# Side-chain preferences of a minibinder against a cyanobacterial rhodanese domain

Target sequence: MSLKPIDPAFSEITVEALRYYLQTQSAAGIQLLDVREPQEVEIAHLEGFENWPLSQFPQWSDTLSTRLDPHAETIVICHHGMRSAQMCQWLVQQGFTQVKNLVGGIDAYSLRVDPTIPRY

Starting binder sequence: PRFDVPLTREEARQLAREFYEHKRKKGKAHFFRNFGSREEALEFLFQFFYYIHNSYVADMRAAQ

Computed backbone of the complex, before any changes:
Amino acid sequence: MSLKPIDPAFSEITVEALRYYLQTQSAAGIQLLDVREPQEVEIAHLEGFENWPLSQFPQWSDTLSTRLDPHAETIVICHHGMRSAQMCQWLVQQGFTQVKNLVGGIDAYSLRVDPTIPRY
Amino acid sequence: PRFDVPLTREEARQLAREFYEHKRKKGKAHFFRNFGSREEALEFLFQFFYYIHNSYVADMRAAQ
């Protein structure tokens, strides 16, 4: 049995790169998804991100193809990057071609980019 | 409340089966077109529900 490297089906993005994207972002080009639960979003959020709570995945999963463009750049965040990585795998399985996971999540963004964002 | 209680493996597998069968029954089989088999789709869904829920529970417990 051999273990072969597999090119990731999705990419990773750092909080510094995300800051750059948000500073230069036009609203028309990038799908920004926050998969945290609403209680977490009430504590802290990144402006521009749409909340798609994973607890509601069975309900909203039917609407993916009508609400999102599978070929547009899509950046997914959660608290620490773990839940969002799972969502990224799902998006790739659904045919999304430009999926990026934020390494370290909103927590890393608070620590390294914008300390006015509360941590929890 | 659900976010204070971890999901067991059996519960996650049941959720995966329910999700899979619900989508099939409603004519949404295309959701699973990129898996090689029912078993492969169910394993992906099990991992998805199990780790997402339990990562959330662990994360919220550690936050306090």
């Amino acid at each position: 049995m051999s273990l072969k490297p597999i090119d990731p089906a999705f990419s990773e993005i750092t909080v510094e790169a995300l800051r750059y994207y948000l500073q230069t972002q036009s609203a028309a080009g990038i799908q920004l998804l926050d998969v945290r639960e609403p209680q977490e979003v009430e504590i802290a959020h990144l402006e521009g991100f749409e909340n798609w709570p994973l607890s509601q995945f069975p309900q909203w999963s039917d609407t993916l193809s009508t609400r999102l463009d599978p070929h547009a750049e899509t950046i997914v965040i959660c608290h620490h990057g773990m839940r969002s990585a799972q969502m990224c795998q799902w998006l790739v399985q659904q045919g999304f071609t430009q999926v990026k996971n934020l390494v370290g999540g909103i927590d890393a963004y608070s620590l390294r980019v914008d300390p006015t964002i509360p941590r929890y | 409340p659900r976010f204070d209680v971890p999901l067991t493996r059996e519960e996650a597998r049941q959720l995966a089966r329910e999700f899979y069968e619900h989508k099939r029954k409603k004519g949404k089989a295309h959701f699973f077109r990129n898996f090689g088999s029912r078993e492969e789709a169910l394993e992906f869904l099990f991992q998805f529900f199990y780790y997402i829920h339990n990562s959330y529970v662990a994360d919220m417990r550690a936050a306090q």

The target is a rhodanese domain-containing protein from Cyanophyceae, and the binder is a helical miniprotein of 64 residues. On the target, the site comprises a hydrophobic patch (L54, F57, P58, M87 and W90), several glutamines (Q86, Q89, Q93 and Q94), a loop bearing S61 and D62, and a polar cluster (E37, E40, H79, H80, R83 and Y120). All structures and binding effects described here are computed, and none is measured. Each candidate is made from the running best, initially the starting design.

## 1. D59S

The D59S variant is predicted to be a far weaker binder than the running best. In the binder's third helix, D59 forms a salt bridge with target R83 and hydrogen bonds with H79 and H80, despite lying near the similarly charged E40. Serine keeps only the bond to H79, suggesting that the lost interactions outweigh any relief from repulsion.

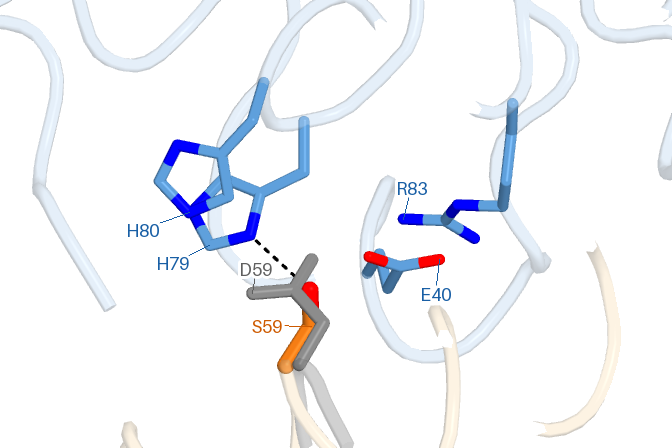
D59S beside target E40, H79, H80 and R83, with the old side chain gray, the new one orange and target residues blue. Dashes in these pictures mark polar contacts in a single prediction; a bond that most other predictions lack is treated as absent in the text.

## 2. N34W

Set against the running best, N34W shows greatly inferior predicted binding. Binder loop residue N34 hydrogen bonds to the backbone of target Q93. A bulky indole may be unable to replace that small amide, although the variant cannot be placed reliably enough to tell.

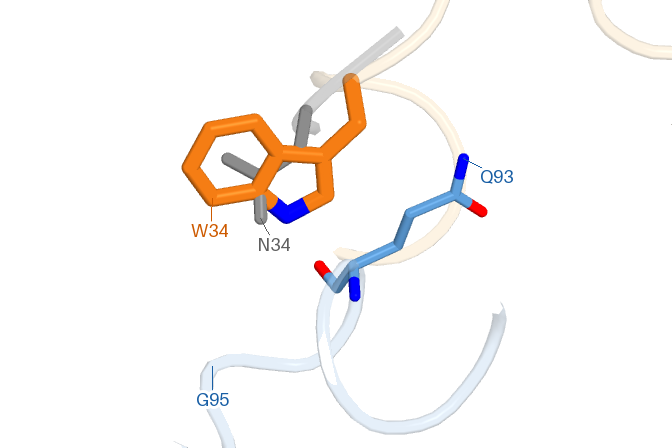
N34W with target Q93 and G95.

## 3. F19D

In terms of binding, F19D is expected to make the binder far inferior to the running best. F19, in the binder's first helix, rests against target F57 and P58. The variant has no dependable modelled position; plausibly, a short, charged carboxylate is a poor partner for these nonpolar rings.

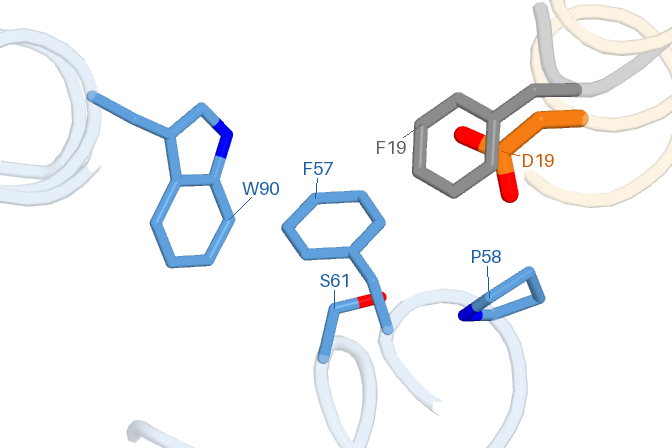
F19D with target F57, P58, S61 and W90.

## 4. F35W

The F35W candidate is modelled as a weaker binder than the running best. Binder loop residue F35 lies against target Q93, and tryptophan additionally reaches W90. However, binder R33 loses its hydrogen bond to the backbone of target Q94, so the larger ring may gain contact at the cost of disturbing its own loop.

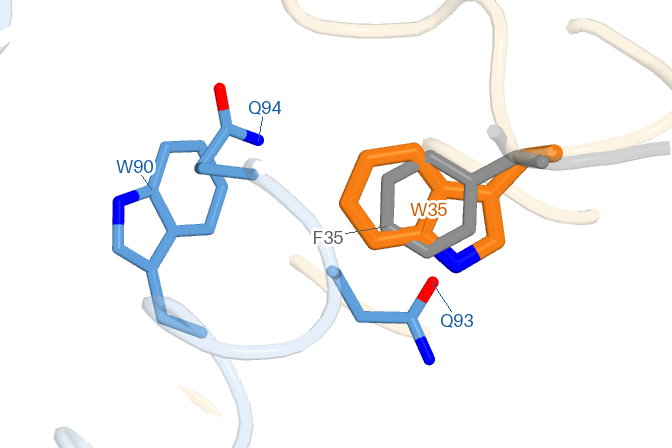
F35W with target W90, Q93 and Q94.

## 5. M60F

When M60F is compared with the running best, its computed binding is inferior. M60, late in the binder's third helix, contacts target E40 and Y120, whereas phenylalanine finds no lasting partner. A flexible methionine probably adapts to this surface in a way that a rigid ring cannot.

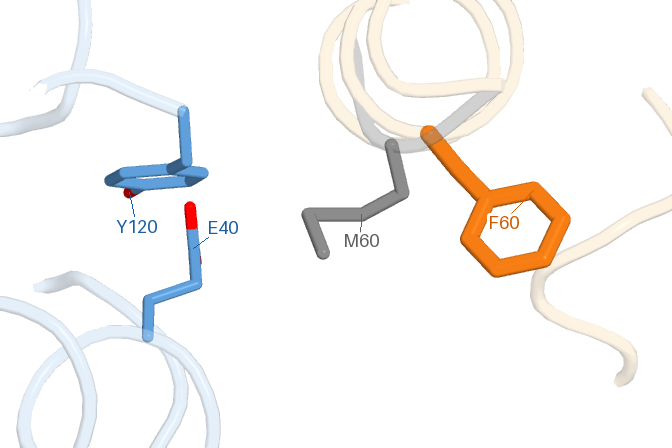
M60F with target E40 and Y120.

## 6. I52V

For target binding, I52V is predicted to leave the binder on par with the running best. Both side chains at this third-helix position touch target L54 and Q86, so isoleucine's extra carbon appears dispensable. Elsewhere, binder K28 and F44 gain contacts with target D62 and I6, respectively, while binder F48 loses target M87. The mutation is not retained.

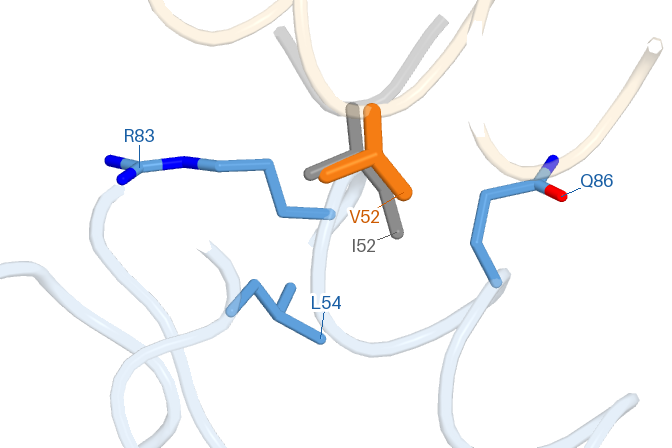
I52V with target L54, R83 and Q86.

## 7. F48L

The F48L variant is computed to be a much weaker binder than the running best. From the binder's third helix, F48 spans target F57, Q86, M87 and W90, while leucine reaches only F57. Hydrophobicity alone seems insufficient here without the breadth of the aromatic ring.

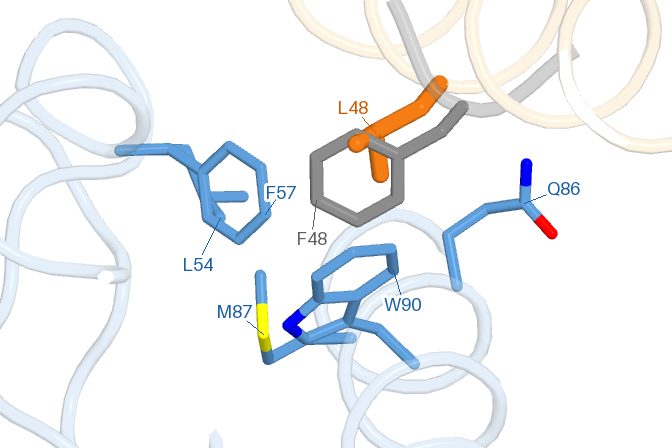
F48L with target L54, F57, Q86, M87 and W90.

## 8. I52T

Set against the running best, I52T shows superior predicted binding. Threonine preserves the contacts with target L54 and Q86, and binder F48 now also touches L54. Since the similarly sized valine gives no advantage, smaller size alone is an unlikely explanation. The hydroxyl may suit the partly polar surroundings, though no new hydrogen bond appears. I52T is carried forward.

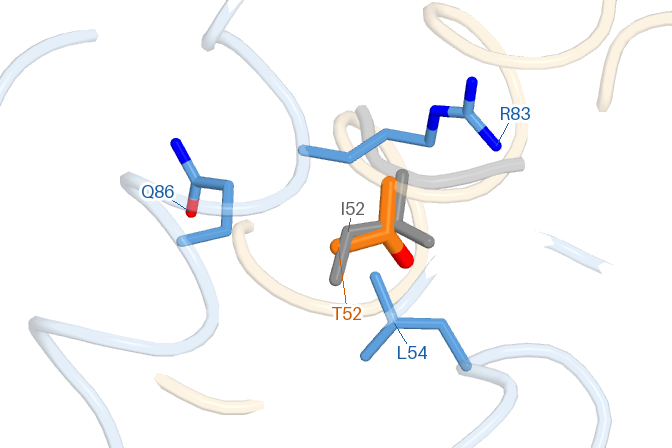
I52T with target L54, R83 and Q86.

## 9. D59E

In binding terms, D59E is expected to leave the binder level with the running best. Glutamate keeps the salt bridge to target R83 and the hydrogen bond to H79, remains near E40, and touches H80 without bonding to it. Extra length thus seems tolerable when the charge is preserved. The running best keeps aspartate.

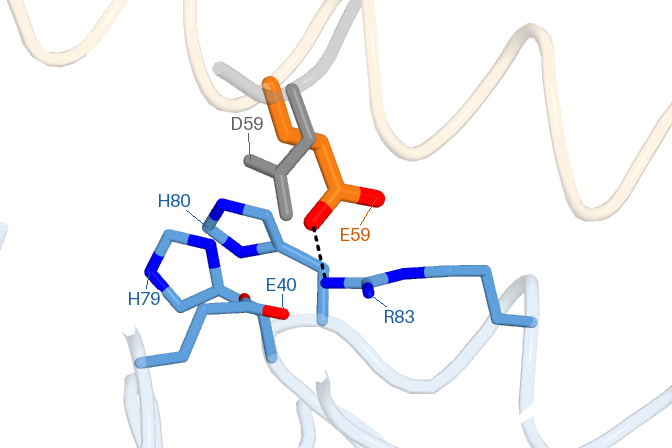
D59E with target E40, H79, H80 and R83.

## 10. F48K

The F48K candidate is predicted to bind far more weakly than the running best. Binder F48 here contacts target L54, F57, Q86 and W90, whereas the lysine variant yields no trustworthy arrangement of the complex. As with leucine, losing the ring is a likely cause, perhaps compounded by the cost of burying a charge.

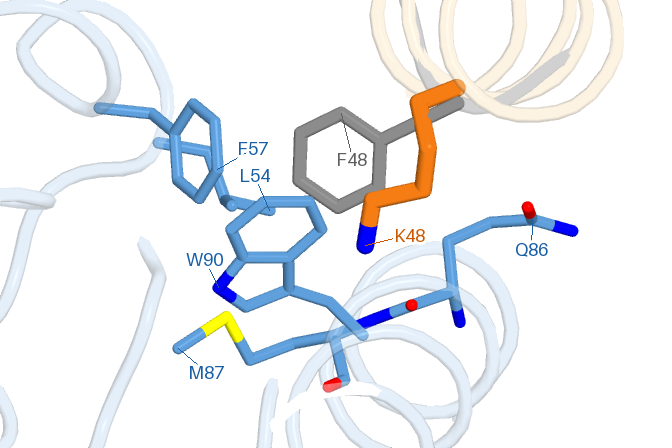
F48K laid onto the earlier design's pose, with target L54, F57, Q86, M87 and W90.

## 11. Y56N

Compared with the running best, Y56N has inferior modelled binding. Y56, in the binder's third helix, lies against target E37, E40 and R83 and hydrogen bonds to Q39. Asparagine touches and hydrogen bonds to E37 and R83 only.

Other contacts also shift: binder S55 and D59 gain packing against target R83, and binder M60 trades target Y120 for E37. Binder F48 loses target L54, and binder D59 its bond to target H80. The new interactions apparently fail to compensate for tyrosine's reach.

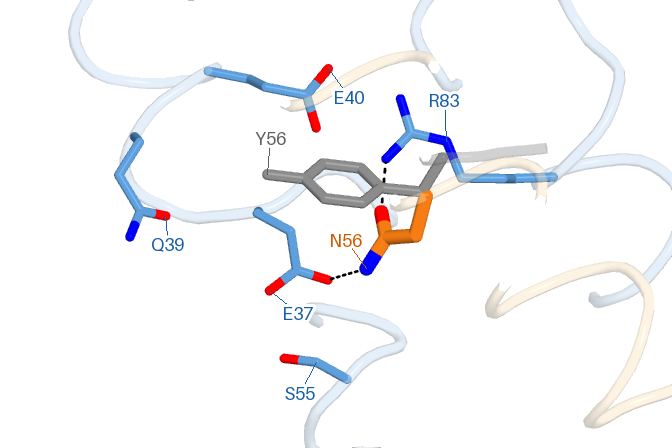
Y56N with target E37, Q39, E40, S55 and R83.

## 12. K23N

K23N is expected to leave binding on par with the running best. K23, in the binder's first helix, hydrogen bonds to target S61 and forms a salt bridge with D62, while asparagine makes no persistent contact. These polar interactions may contribute little, perhaps because water competes for them. Lysine is kept.

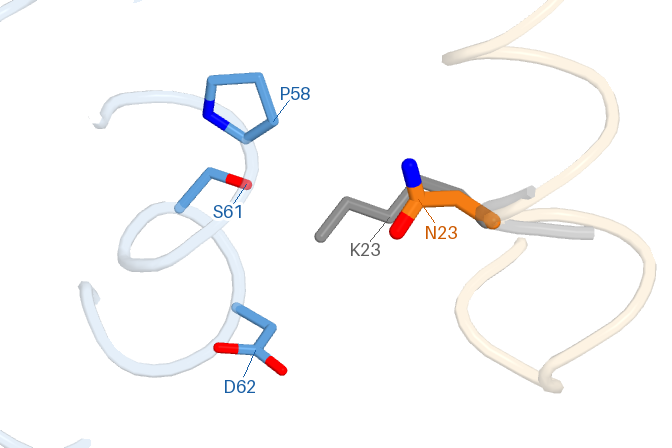
K23N with target P58, S61 and D62.

## 13. D59N

The D59N variant is predicted to be a weaker binder than the running best. Asparagine still touches and hydrogen bonds to target H79, but loses the bond to H80 and the salt bridge with R83. Because it is nearly the same shape as aspartate, this result, alongside those for serine and glutamate, points to the importance of negative charge.

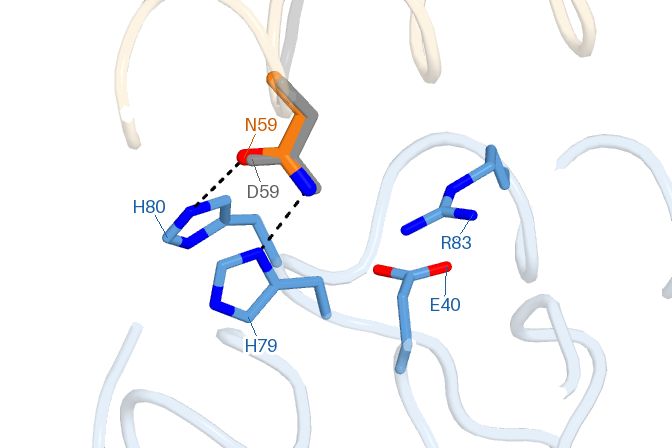
D59N with target E40, H79, H80 and R83.

## 14. F3L

When F3L is set against the running best, its computed binding is superior. In the binder's N-terminal loop, F3 touches target S55, while leucine reaches both S55 and E37. The smaller side chain may settle more easily against this polar surface. F3L joins I52T in the running best.

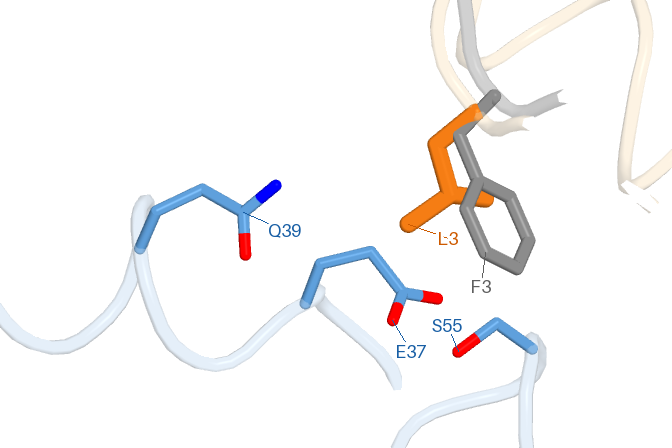
F3L with target E37, Q39 and S55.

## 15. F31L

In terms of binding, F31L is predicted to make the binder superior to the running best. At this second-helix position, leucine gives up target S61 but keeps contact with D62 and W90, and its backbone still hydrogen bonds to Q94. Binder K23 switches its hydrogen bond from target S61 to the P58 backbone, while binder F48 and F49 lose target M87 and P58, respectively. These contacts do not readily explain the gain. F31L is carried forward.

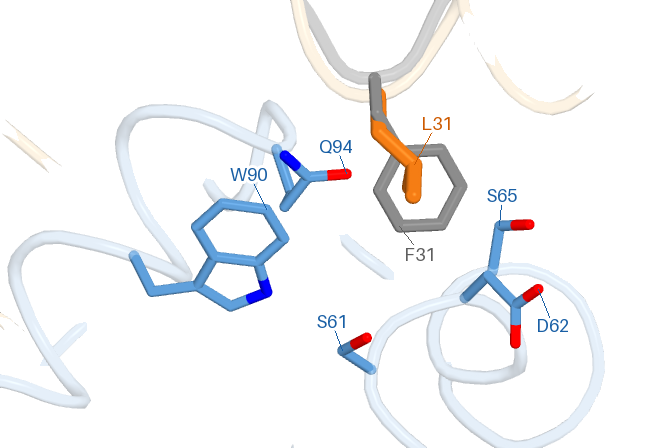
F31L with target S61, D62, S65, W90 and Q94.

## 16. K23Q

The K23Q candidate is essentially no different from the running best in predicted binding. Lysine bonds to the backbone of target P58 and pairs with D62, whereas glutamine only grazes P58, S61 and D62. Binder K26 replaces K28 in a salt bridge to target D62, and binder L31 loses target W90. As with asparagine, the contacts of K23 appear dispensable. The mutation is not adopted.

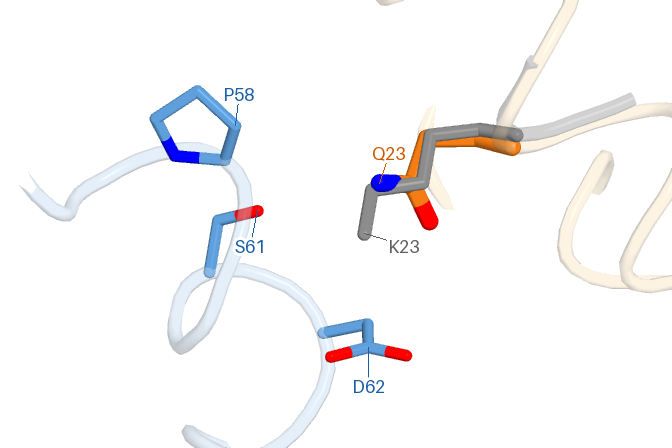
K23Q with target P58, S61 and D62.

## 17. Q47F

Set against the running best, Q47F is indistinguishable in computed binding. Either side chain at this third-helix position merely brushes target Q86, so the ring probably has little to engage. Binder K28 loses its salt bridge with target D62 at no evident cost. Glutamine is kept.

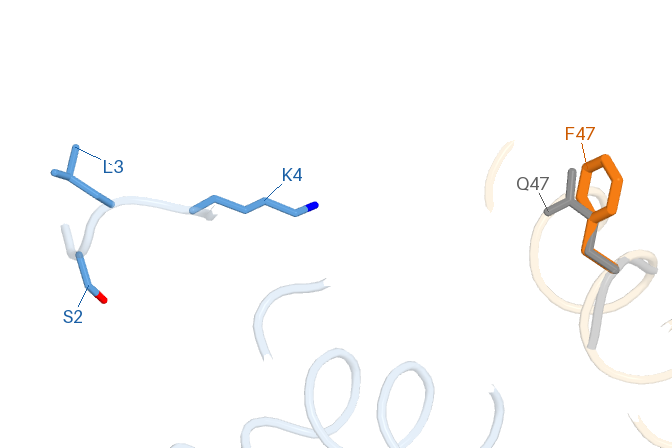
Q47F with target S2, L3 and K4.

## The resulting design and the target's preferences

The best design overall is F3L/F31L/I52T, which is predicted to bind far better than the starting design.

Final sequence: PRLDVPLTREEARQLAREFYEHKRKKGKAHLFRNFGSREEALEFLFQFFYYTHNSYVADMRAAQ

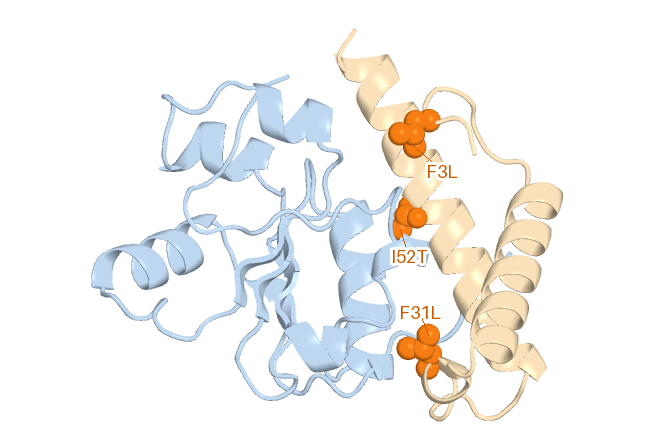
The final complex, with the target pale blue, the binder pale orange and the side chains of F3L/F31L/I52T as orange spheres.

The predictions favor a binder with aromatic anchors, F19 against target F57 and P58 and F48 against target L54, F57 and Q86. At the polar cluster, they favor a carboxylate at binder position 59, facing target R83 and H79, accompanied by the binder's long Y56 and flexible M60. In the binder loop beside target Q93, N34 and F35 are both preferred to tryptophan.

Around these anchors, the predictions favor leucine over phenylalanine at binder positions 3 and 31, and a small, polar threonine at 52, while positions 23 and 47 tolerate the substitutions tried. They argue against placing charge on the hydrophobic patch, shrinking binder residues 48 or 56, neutralizing 59, or introducing a rigid ring at 60.